# A nanobody against a Spiroplasma DUF3781 protein

The target was a DUF3781 domain-containing protein from an unclassified Spiroplasma, possibly a single domain of it: MSFYQKNEYNLSTHSYYRIKQRLNLNVSDLELRGKVNEIISRSTYSWETKKDLYIQSNINEIYFVIDKASKLIVTATKISYSKQLEILENEK

The starting binder was this nanobody: QVQLVESGGGLVQAGDSLRLACAASGITLSSYAMGWFRQAPGKEREYIARINYDGSKAYYADSVKGRYTISRDNAKNTAYLQMNSLKPEDTANYYCAADYVRFGSDDADDYDYWGQGTQVTVSS

In silico complex, binder last:
């Protein structure tokens, strides 16, 4: 269990919409934050840049993208391995 | 209230240049990657270029590489697309977009905010 999996994250309004759109979680709006944090706690893969944390959801190849300073999930999106390498190479 | 407004489109001849601008309000662009996309009638929206949040890296679709340059001026909260050596095939409605992921994407579905578009028409 990584250090980041013990944190509890809030959802921005945008990430709330993206998570419902892309992960197809069959839970109520009230339960969504709790379910997302459960998925994060079970995640098997994550990586980071200076400002952002990327946690694999293991659903539809989607990553939760988290602003490290605010602990806020800002979006949920597919990130291929090649895109991951581009992000890591360009972030300092 | 977030707004992206494209400008600089128009009717030009093949070989001409145009510079598009994308002015933002309601967000601070220095926190966002920016992308340019285009859509010709009857076609799907096509990725053109993207630039990361601080402007240090830019990426281009093969169809425009070498002819187009994406840039940004974060102090003016504006992104730009310089288009050189224009061809009739470049005729389309051009859109700018902003992405919370600071390095952007070539997938239109990843972008959070969109402009209304500016038309570029290139005649022979």
């Amino acid at each position: 269990m990584s250090f980041y999996q013990k944190n509890e994250y809030n959802l921005s309004t945008h990430s709330y919409y993206r998570i419902k759109q892309r992960l197809n979680l069959n839970v109520s709006d009230l339960e969504l934050r709790g379910k997302v944090n459960e998925i994060i706690s079970r995640s098997t893969y994550s990586w980071e840049t200076k400002k952002d944390l990327y946690i694999q959801s293991n659903i539809n190849e989607i990553y939760f993208v988290i602003d490290k300073a605010s602990k806020l999930i800002v979006t949920a999106t597919k990130i291929s391995y090649s895109k991951q390498l581009e992000i890591l190479e360009n972030e300092k | 209230q977030v707004q992206l407004v494209e400008s600089g489109g128009g009717l030009v001849q093949a070989g001409d240049s145009l510079r598009l601008a994308c002015a933002a309000s309601g967000i601070t662009l220095s926190s966002y990657a920016m992308g340019w996309f285009r859509q010709a009638p009857g076609k799907e929206r096509e990725y053109i270029a993207r630039i990361n949040y601080d402007g240090s890296k830019a990426y281009y679709a093969d169809s425009v590489k070498g002819r187009y340059t994406i840039s940004r001026d974060n102090a003016k909260n504006t992104a730009y697309l310089q288009m050189n050596s224009l061809k009739p095939e470049d005729t389309a409605n051009y859109y700018c977009a902003a992405d919370y992921v600071r390095f952007g994407s070539d997938d239109a579905d990843d972008y959070d905010y969109w402009g209304q578009g500016t038309q570029v028409t290139v005649s022979s």

The site combined helices bearing the target's His14, Arg18, Arg22 and Lys83 through Glu91 with strands bearing Asp52, Tyr54, Asp67, Val74 and Thr75. The nanobody met it with two loops, CDR2 and CDR3, numbered here sequentially rather than by an antibody scheme. All structures and binding effects were computed, not measured, and could be mistaken.

## The loops along the Lys83–Glu91 helix

The first variant put tyrosine in place of both Phe103 and Gly104 in CDR3, and was predicted to bind worse than the start. Phe103 had rested against the target's Ile87, Asn90 and Glu91, while Gly104's backbone hydrogen-bonded to Lys83. No reliable pose emerged, so neither edit could be blamed alone.

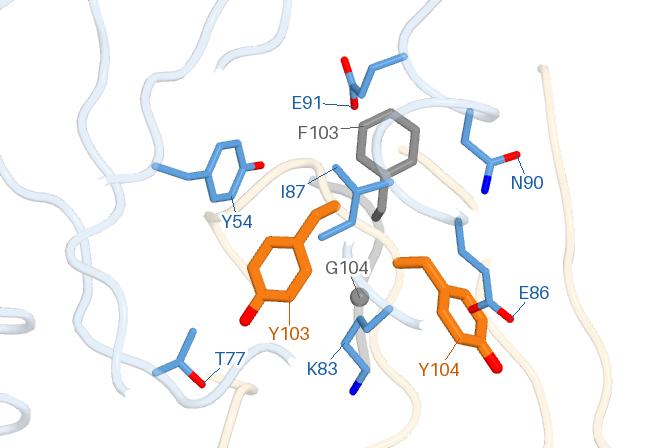
Tyrosines in place of Phe103 and Gly104 near the target's Lys83, Ile87, Asn90 and Glu91, with old side chains gray, new ones orange and target residues blue. Each close-up shows one of several predicted models, with close polar atoms joined by dashes; the description keeps to bonds found in a majority of the models.

Threonine in place of Gly104 left predicted binding about the same. The backbone bond to the target's Lys83 disappeared, but the binder's Tyr100 gained a hydrogen bond to the target's Asp52, perhaps compensating. The start remained the current lead.

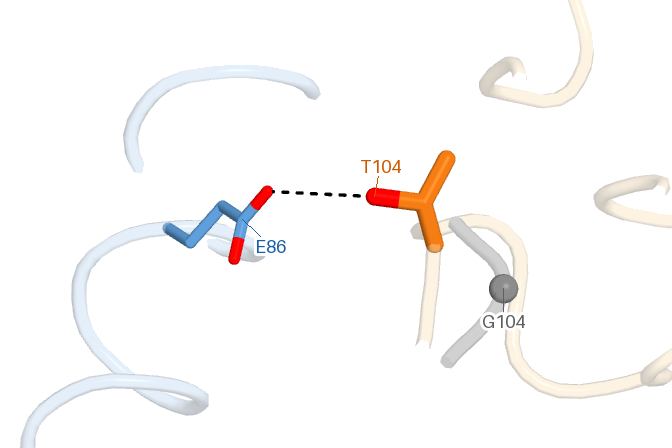
Threonine in place of Gly104, with the target's Glu86.

In CDR2, asparagine in place of Tyr59 was also predicted to bind about as well. The shorter side chain lost the hydrogen bond to the target's Asn90, which suggested that bond was dispensable.

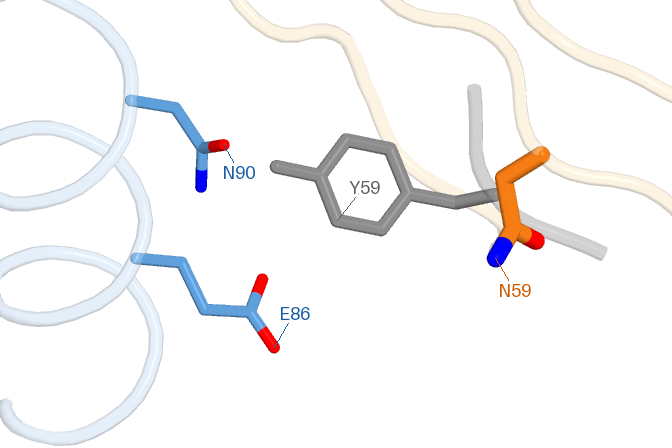
Asparagine in place of Tyr59, with the target's Glu86 and Asn90.

With arginine in place of Phe103, the nanobody was predicted to bind worse. It had no dependable pose; a flexible, charged side chain was probably a poor substitute for a ring covering the target's greasy Ile87.

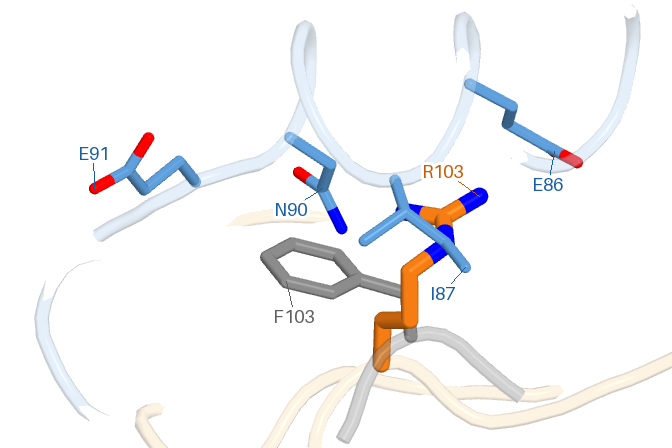
Arginine in place of Phe103, with the target's Glu86, Ile87, Asn90 and Glu91.

Phenylalanine in place of Tyr53, together with arginine in place of Gly104, was predicted to bind worse too. Tyr53 had only grazed the target's Lys51 and Glu91. Arginine might have crowded or repelled the target's Lys83, but the pose was uncertain and the edits were not separated.

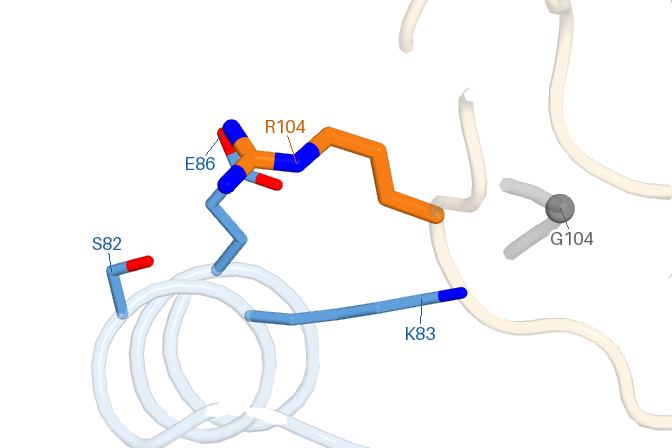
Arginine in place of Gly104, overlaid on the earlier design's pose, with the target's Ser82, Lys83 and Glu86.

## The strands and the charged edges

Tyrosine in place of Val101 and glutamine in place of Asp109 made no clear difference to predicted binding. Where valine had hardly reached, tyrosine lay against the target's Tyr54, Val65 and Thr75 and hydrogen-bonded to Tyr54. Glutamine, however, gave up aspartate's salt bridge to Arg22 and its backbone bonds to Arg18 and Arg22. Gain and loss may have cancelled.

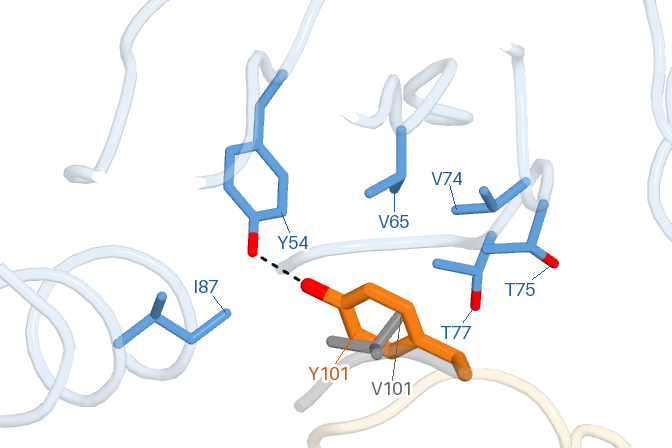
Tyrosine in place of Val101, with the target's Tyr54, Val65 and Thr75.

Leucine in place of Arg50 was predicted to bind much like the current lead. The salt bridge to the target's Glu86 vanished, while other contacts rearranged, with the binder's Lys57 now hydrogen-bonding to Asn90.

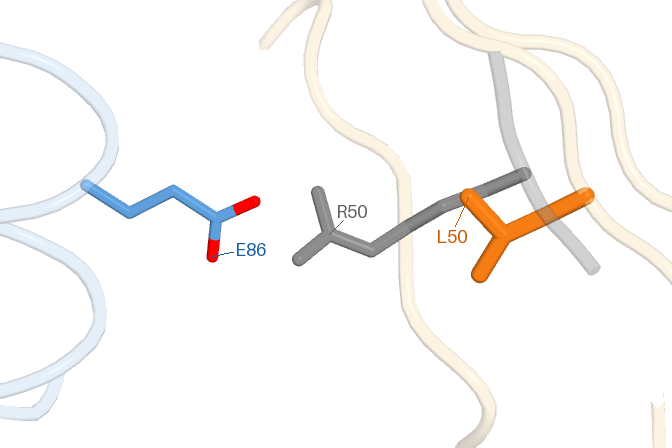
Leucine in place of Arg50, with the target's Glu86.

Even a charge reversal, arginine in place of Asp109, left the prediction essentially unchanged. The target's Arg22 lost its salt bridges to the binder's positions 109 and 110, but kept a backbone bond, which needs no particular side chain. Exposed salt bridges often contribute little, because water competes for both partners.

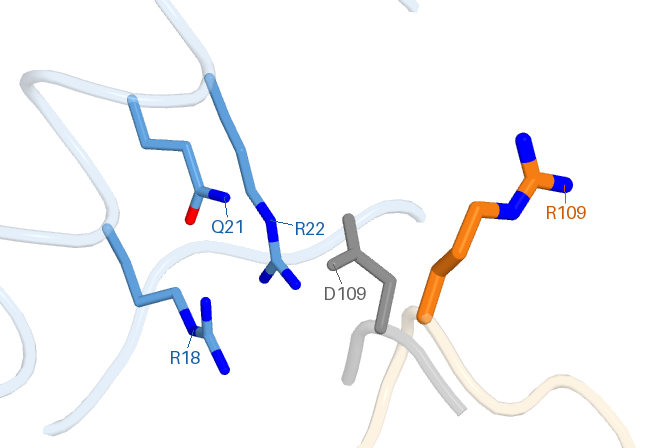
Arginine in place of Asp109, with the target's Arg18, Gln21 and Arg22.

For valine in place of Tyr59 with tryptophan in place of Ser105, predicted binding again held level. Valine lost the bond to the target's Asn90, while tryptophan spread over Thr77, Ile79 and Lys83, far beyond serine's reach. The added surface brought no net benefit in this pairing.

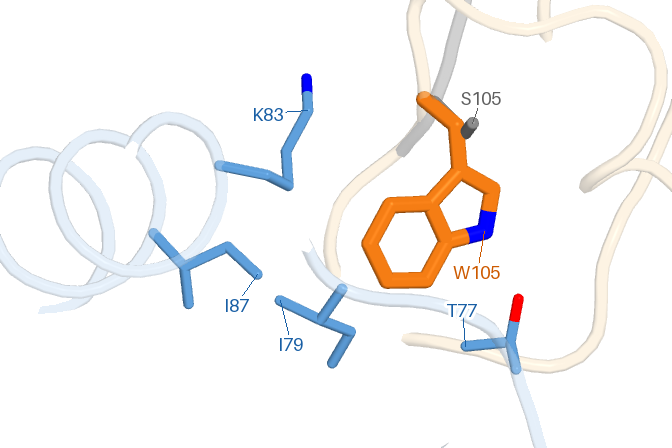
Tryptophan in place of Ser105, with the target's Thr77, Ile79 and Lys83.

## The middle of CDR3 and its neighbors

Tyrosine in place of Phe103, with glycine in place of Ser105, was predicted to bind far better, and became the current lead. Tyrosine kept the ring's contacts with the target's Ile87, Asn90 and Glu91, adding a hydrogen bond to Glu91 and a backbone bond to Lys83. Glycine, like serine, merely brushed Lys83, but may have let the loop settle. The credit belonged to the pair, especially as Tyr103 had fared poorly beside Tyr104.

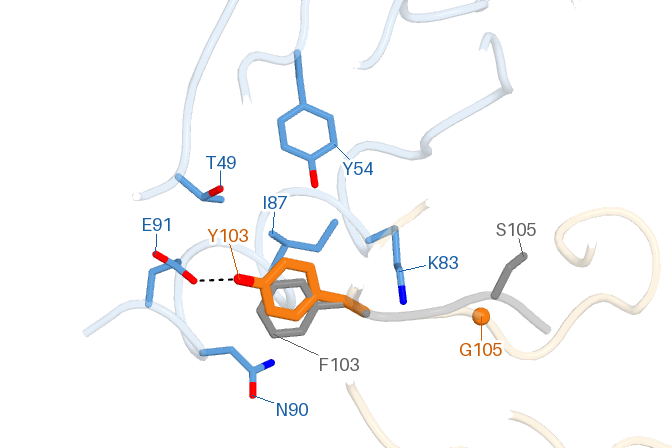
Tyrosine in place of Phe103 and glycine in place of Ser105, with the target's Lys83, Ile87, Asn90 and Glu91.

On this new background, glutamine in place of Arg50 and aspartate in place of Tyr100 were predicted to leave binding about the same. Glutamine removed both the salt bridge to the target's Glu86 and a like-charge encounter with Lys83. Aspartate surrendered most of tyrosine's contact with His14, Val74 and Thr75, though the binder's Val101 settled onto Val65 and Thr75, possibly making up for it.

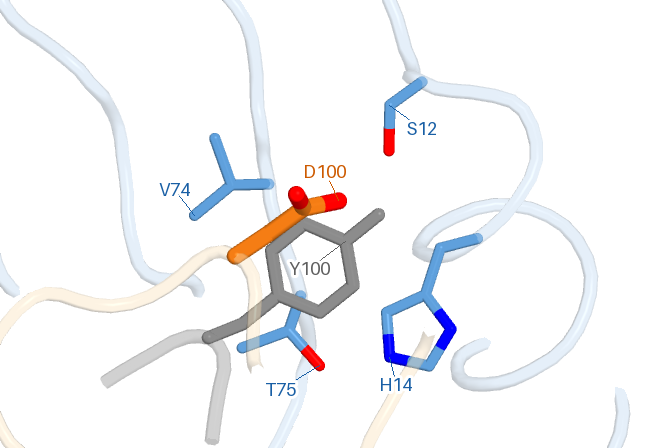
Aspartate in place of Tyr100, with the target's His14, Val74 and Thr75.

A variant with glutamate in place of Tyr59 and tryptophan in place of Tyr103 was predicted to bind far worse. Glutamate lost hold of the target's Glu86 and Asn90; tryptophan leaned on those two instead, abandoning Ile87 and the bonds to Lys83 and Glu91. The whole pose moved. Either the larger ring or an acid near Glu86 could have been responsible.

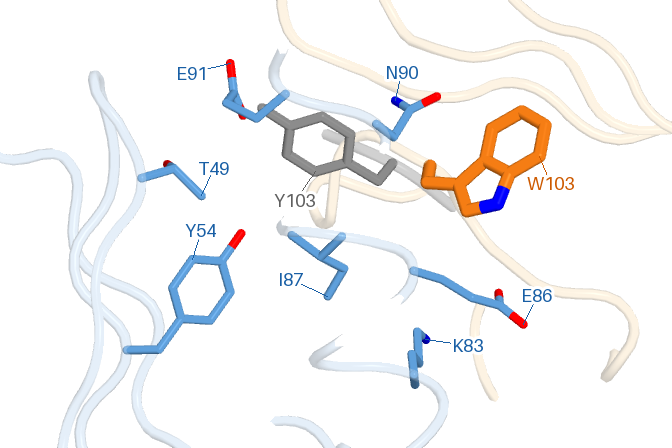
Tryptophan in place of Tyr103, with the target's Lys83, Glu86, Ile87, Asn90 and Glu91.

Isoleucine in place of Tyr103 was predicted to bind on a par with the current lead. It lost tyrosine's hydrogen bonds but nestled against the target's Lys83, Glu86, Ile87 and Asn90. With Gly105 present, well-fitting hydrophobic contact apparently sufficed.

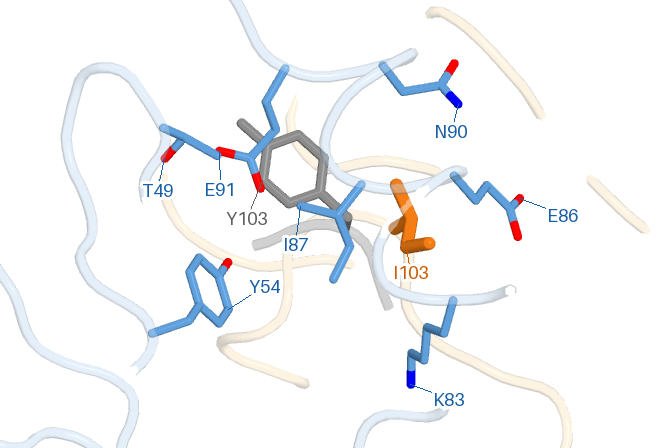
Isoleucine in place of Tyr103, with the target's Lys83, Glu86, Ile87 and Asn90.

## The base of CDR3 and the rim of the site

Asparagine in place of Tyr100 and proline in place of Asp112 produced no clear change in predicted binding. Asparagine kept contact with the target's Val74 and Thr75 and hydrogen-bonded to Val74's backbone. Proline still touched His14, but lacked aspartate's hydrogen bond to it and salt bridge to Arg18.

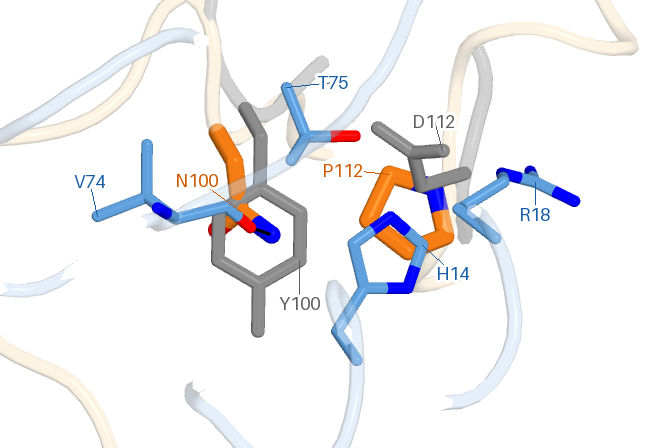
Asparagine in place of Tyr100 and proline in place of Asp112, with the target's His14, Arg18, Val74 and Thr75.

Glycine in place of Asp112 was predicted to bind better, and joined Tyr103 and Gly105 in the current lead. It scarcely reached the target's His14 and lost the salt bridge to Arg18, so the contacts did not explain the gain. Perhaps glycine relieved strain at the loop's base.

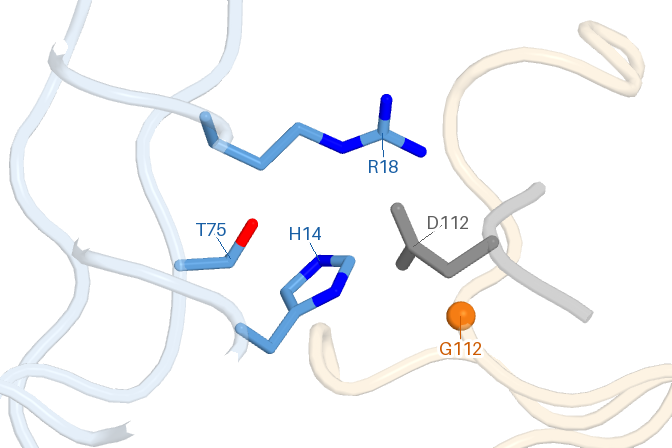
Glycine in place of Asp112, with the target's His14, Arg18 and Thr75.

Arginine in place of Asp106, with aspartate back in place of Gly112, was predicted to bind worse. Position 106 went from no stable contact to grazing the target's Glu86. Aspartate recovered its bonds to His14 and Arg18, yet the binder's Tyr103 and Asp109 lost backbone bonds to Lys83 and Arg18, respectively.

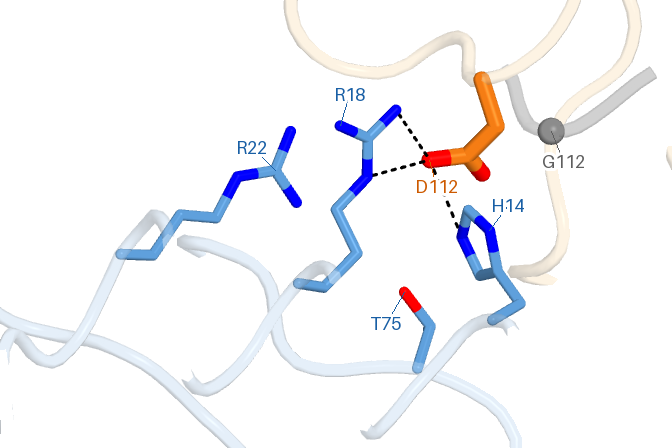
Aspartate in place of Gly112, with the target's His14, Arg18 and Arg22.

With lysine in place of Tyr59 and isoleucine in place of Tyr100, the nanobody was predicted to bind far worse. The tyrosines had flanked the interface, one at the target's Glu86 and Asn90, the other at His14, Val74 and Thr75. No trustworthy pose remained. Each had been replaced before without a net cost, so these particular substitutes, or losing both rings together, may have mattered.

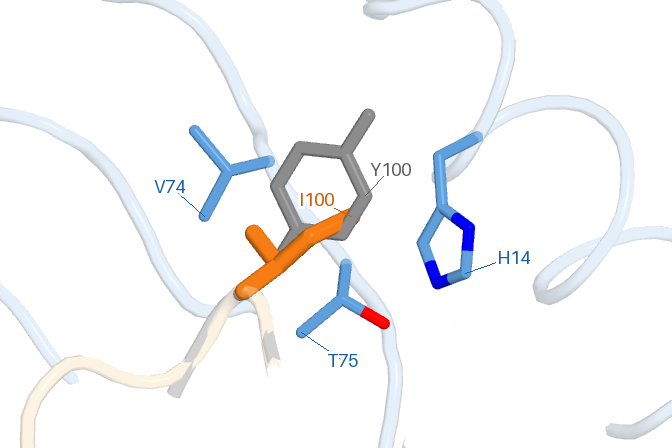
Isoleucine in place of Tyr100, with the target's His14, Val74 and Thr75.

Arginine in place of Lys57 was predicted to bind about equally well. It lay against and hydrogen-bonded to the target's Asn90, which lysine had only skimmed, but the extra contact did not displace the current lead.

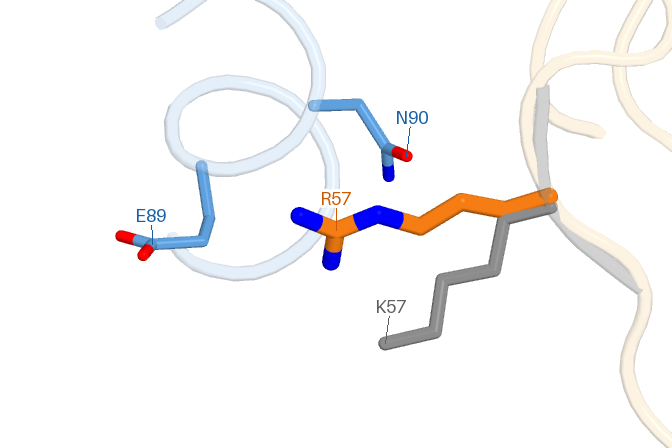
Arginine in place of Lys57, with the target's Glu89 and Asn90.

On its own, arginine in place of Asp106 left predicted binding about level. Neither side chain held a lasting contact with the target, which pointed to the restored Asp112 as the likelier cause of the earlier pair's decline.

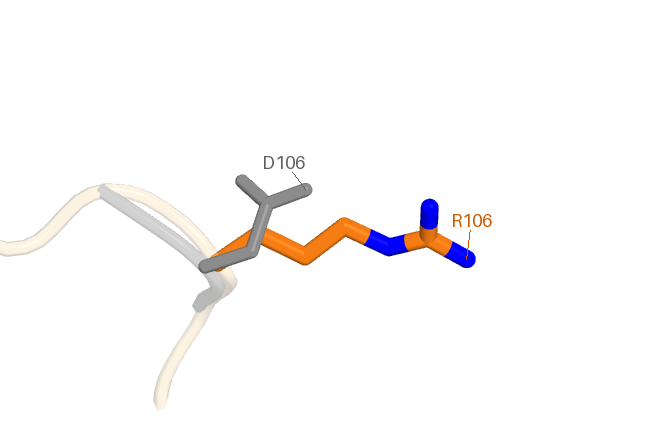
Arginine in place of Asp106, with no target residue close enough to be drawn.

## The whole interface

The best design carried tyrosine in place of Phe103 and glycine in place of both Ser105 and Asp112. It had a confidently modelled interface and was predicted to bind far better than the start: QVQLVESGGGLVQAGDSLRLACAASGITLSSYAMGWFRQAPGKEREYIARINYDGSKAYYADSVKGRYTISRDNAKNTAYLQMNSLKPEDTANYYCAADYVRYGGDDADDYGYWGQGTQVTVSS

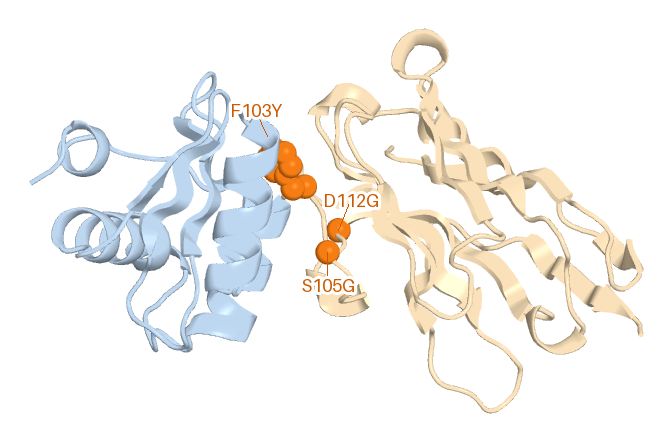
The final complex, with the target pale blue, the binder pale orange and side chains that differ from the start as orange spheres.

For this target, the predictions favored an interface centered on the binder's position 103, with a hydrophobic side chain against the target's Ile87 and Asn90: tyrosine, or about equally isoleucine, alongside Gly105. They also favored glycine over aspartate at 112, and tolerated a small residue, glycine or threonine, at 104.

Around that center, the binder's Arg102, never edited, paired with the target's Asp52 and Asp67. Its Asp109 and Asp110 faced Arg22, Tyr100 covered His14, Val74 and Thr75, and Arg50 and Tyr59 met Glu86. Of these, positions 50, 59, 100 and 109 each accepted some substitutions, and extra contacts alone did not ensure better predicted binding.

The predictions argued against arginine at 103. More tentatively, since these edits came in pairs, they also argued against tryptophan at 103, bulky residues at 104, and a charged residue at 59, particularly while also replacing Tyr100 or Tyr103.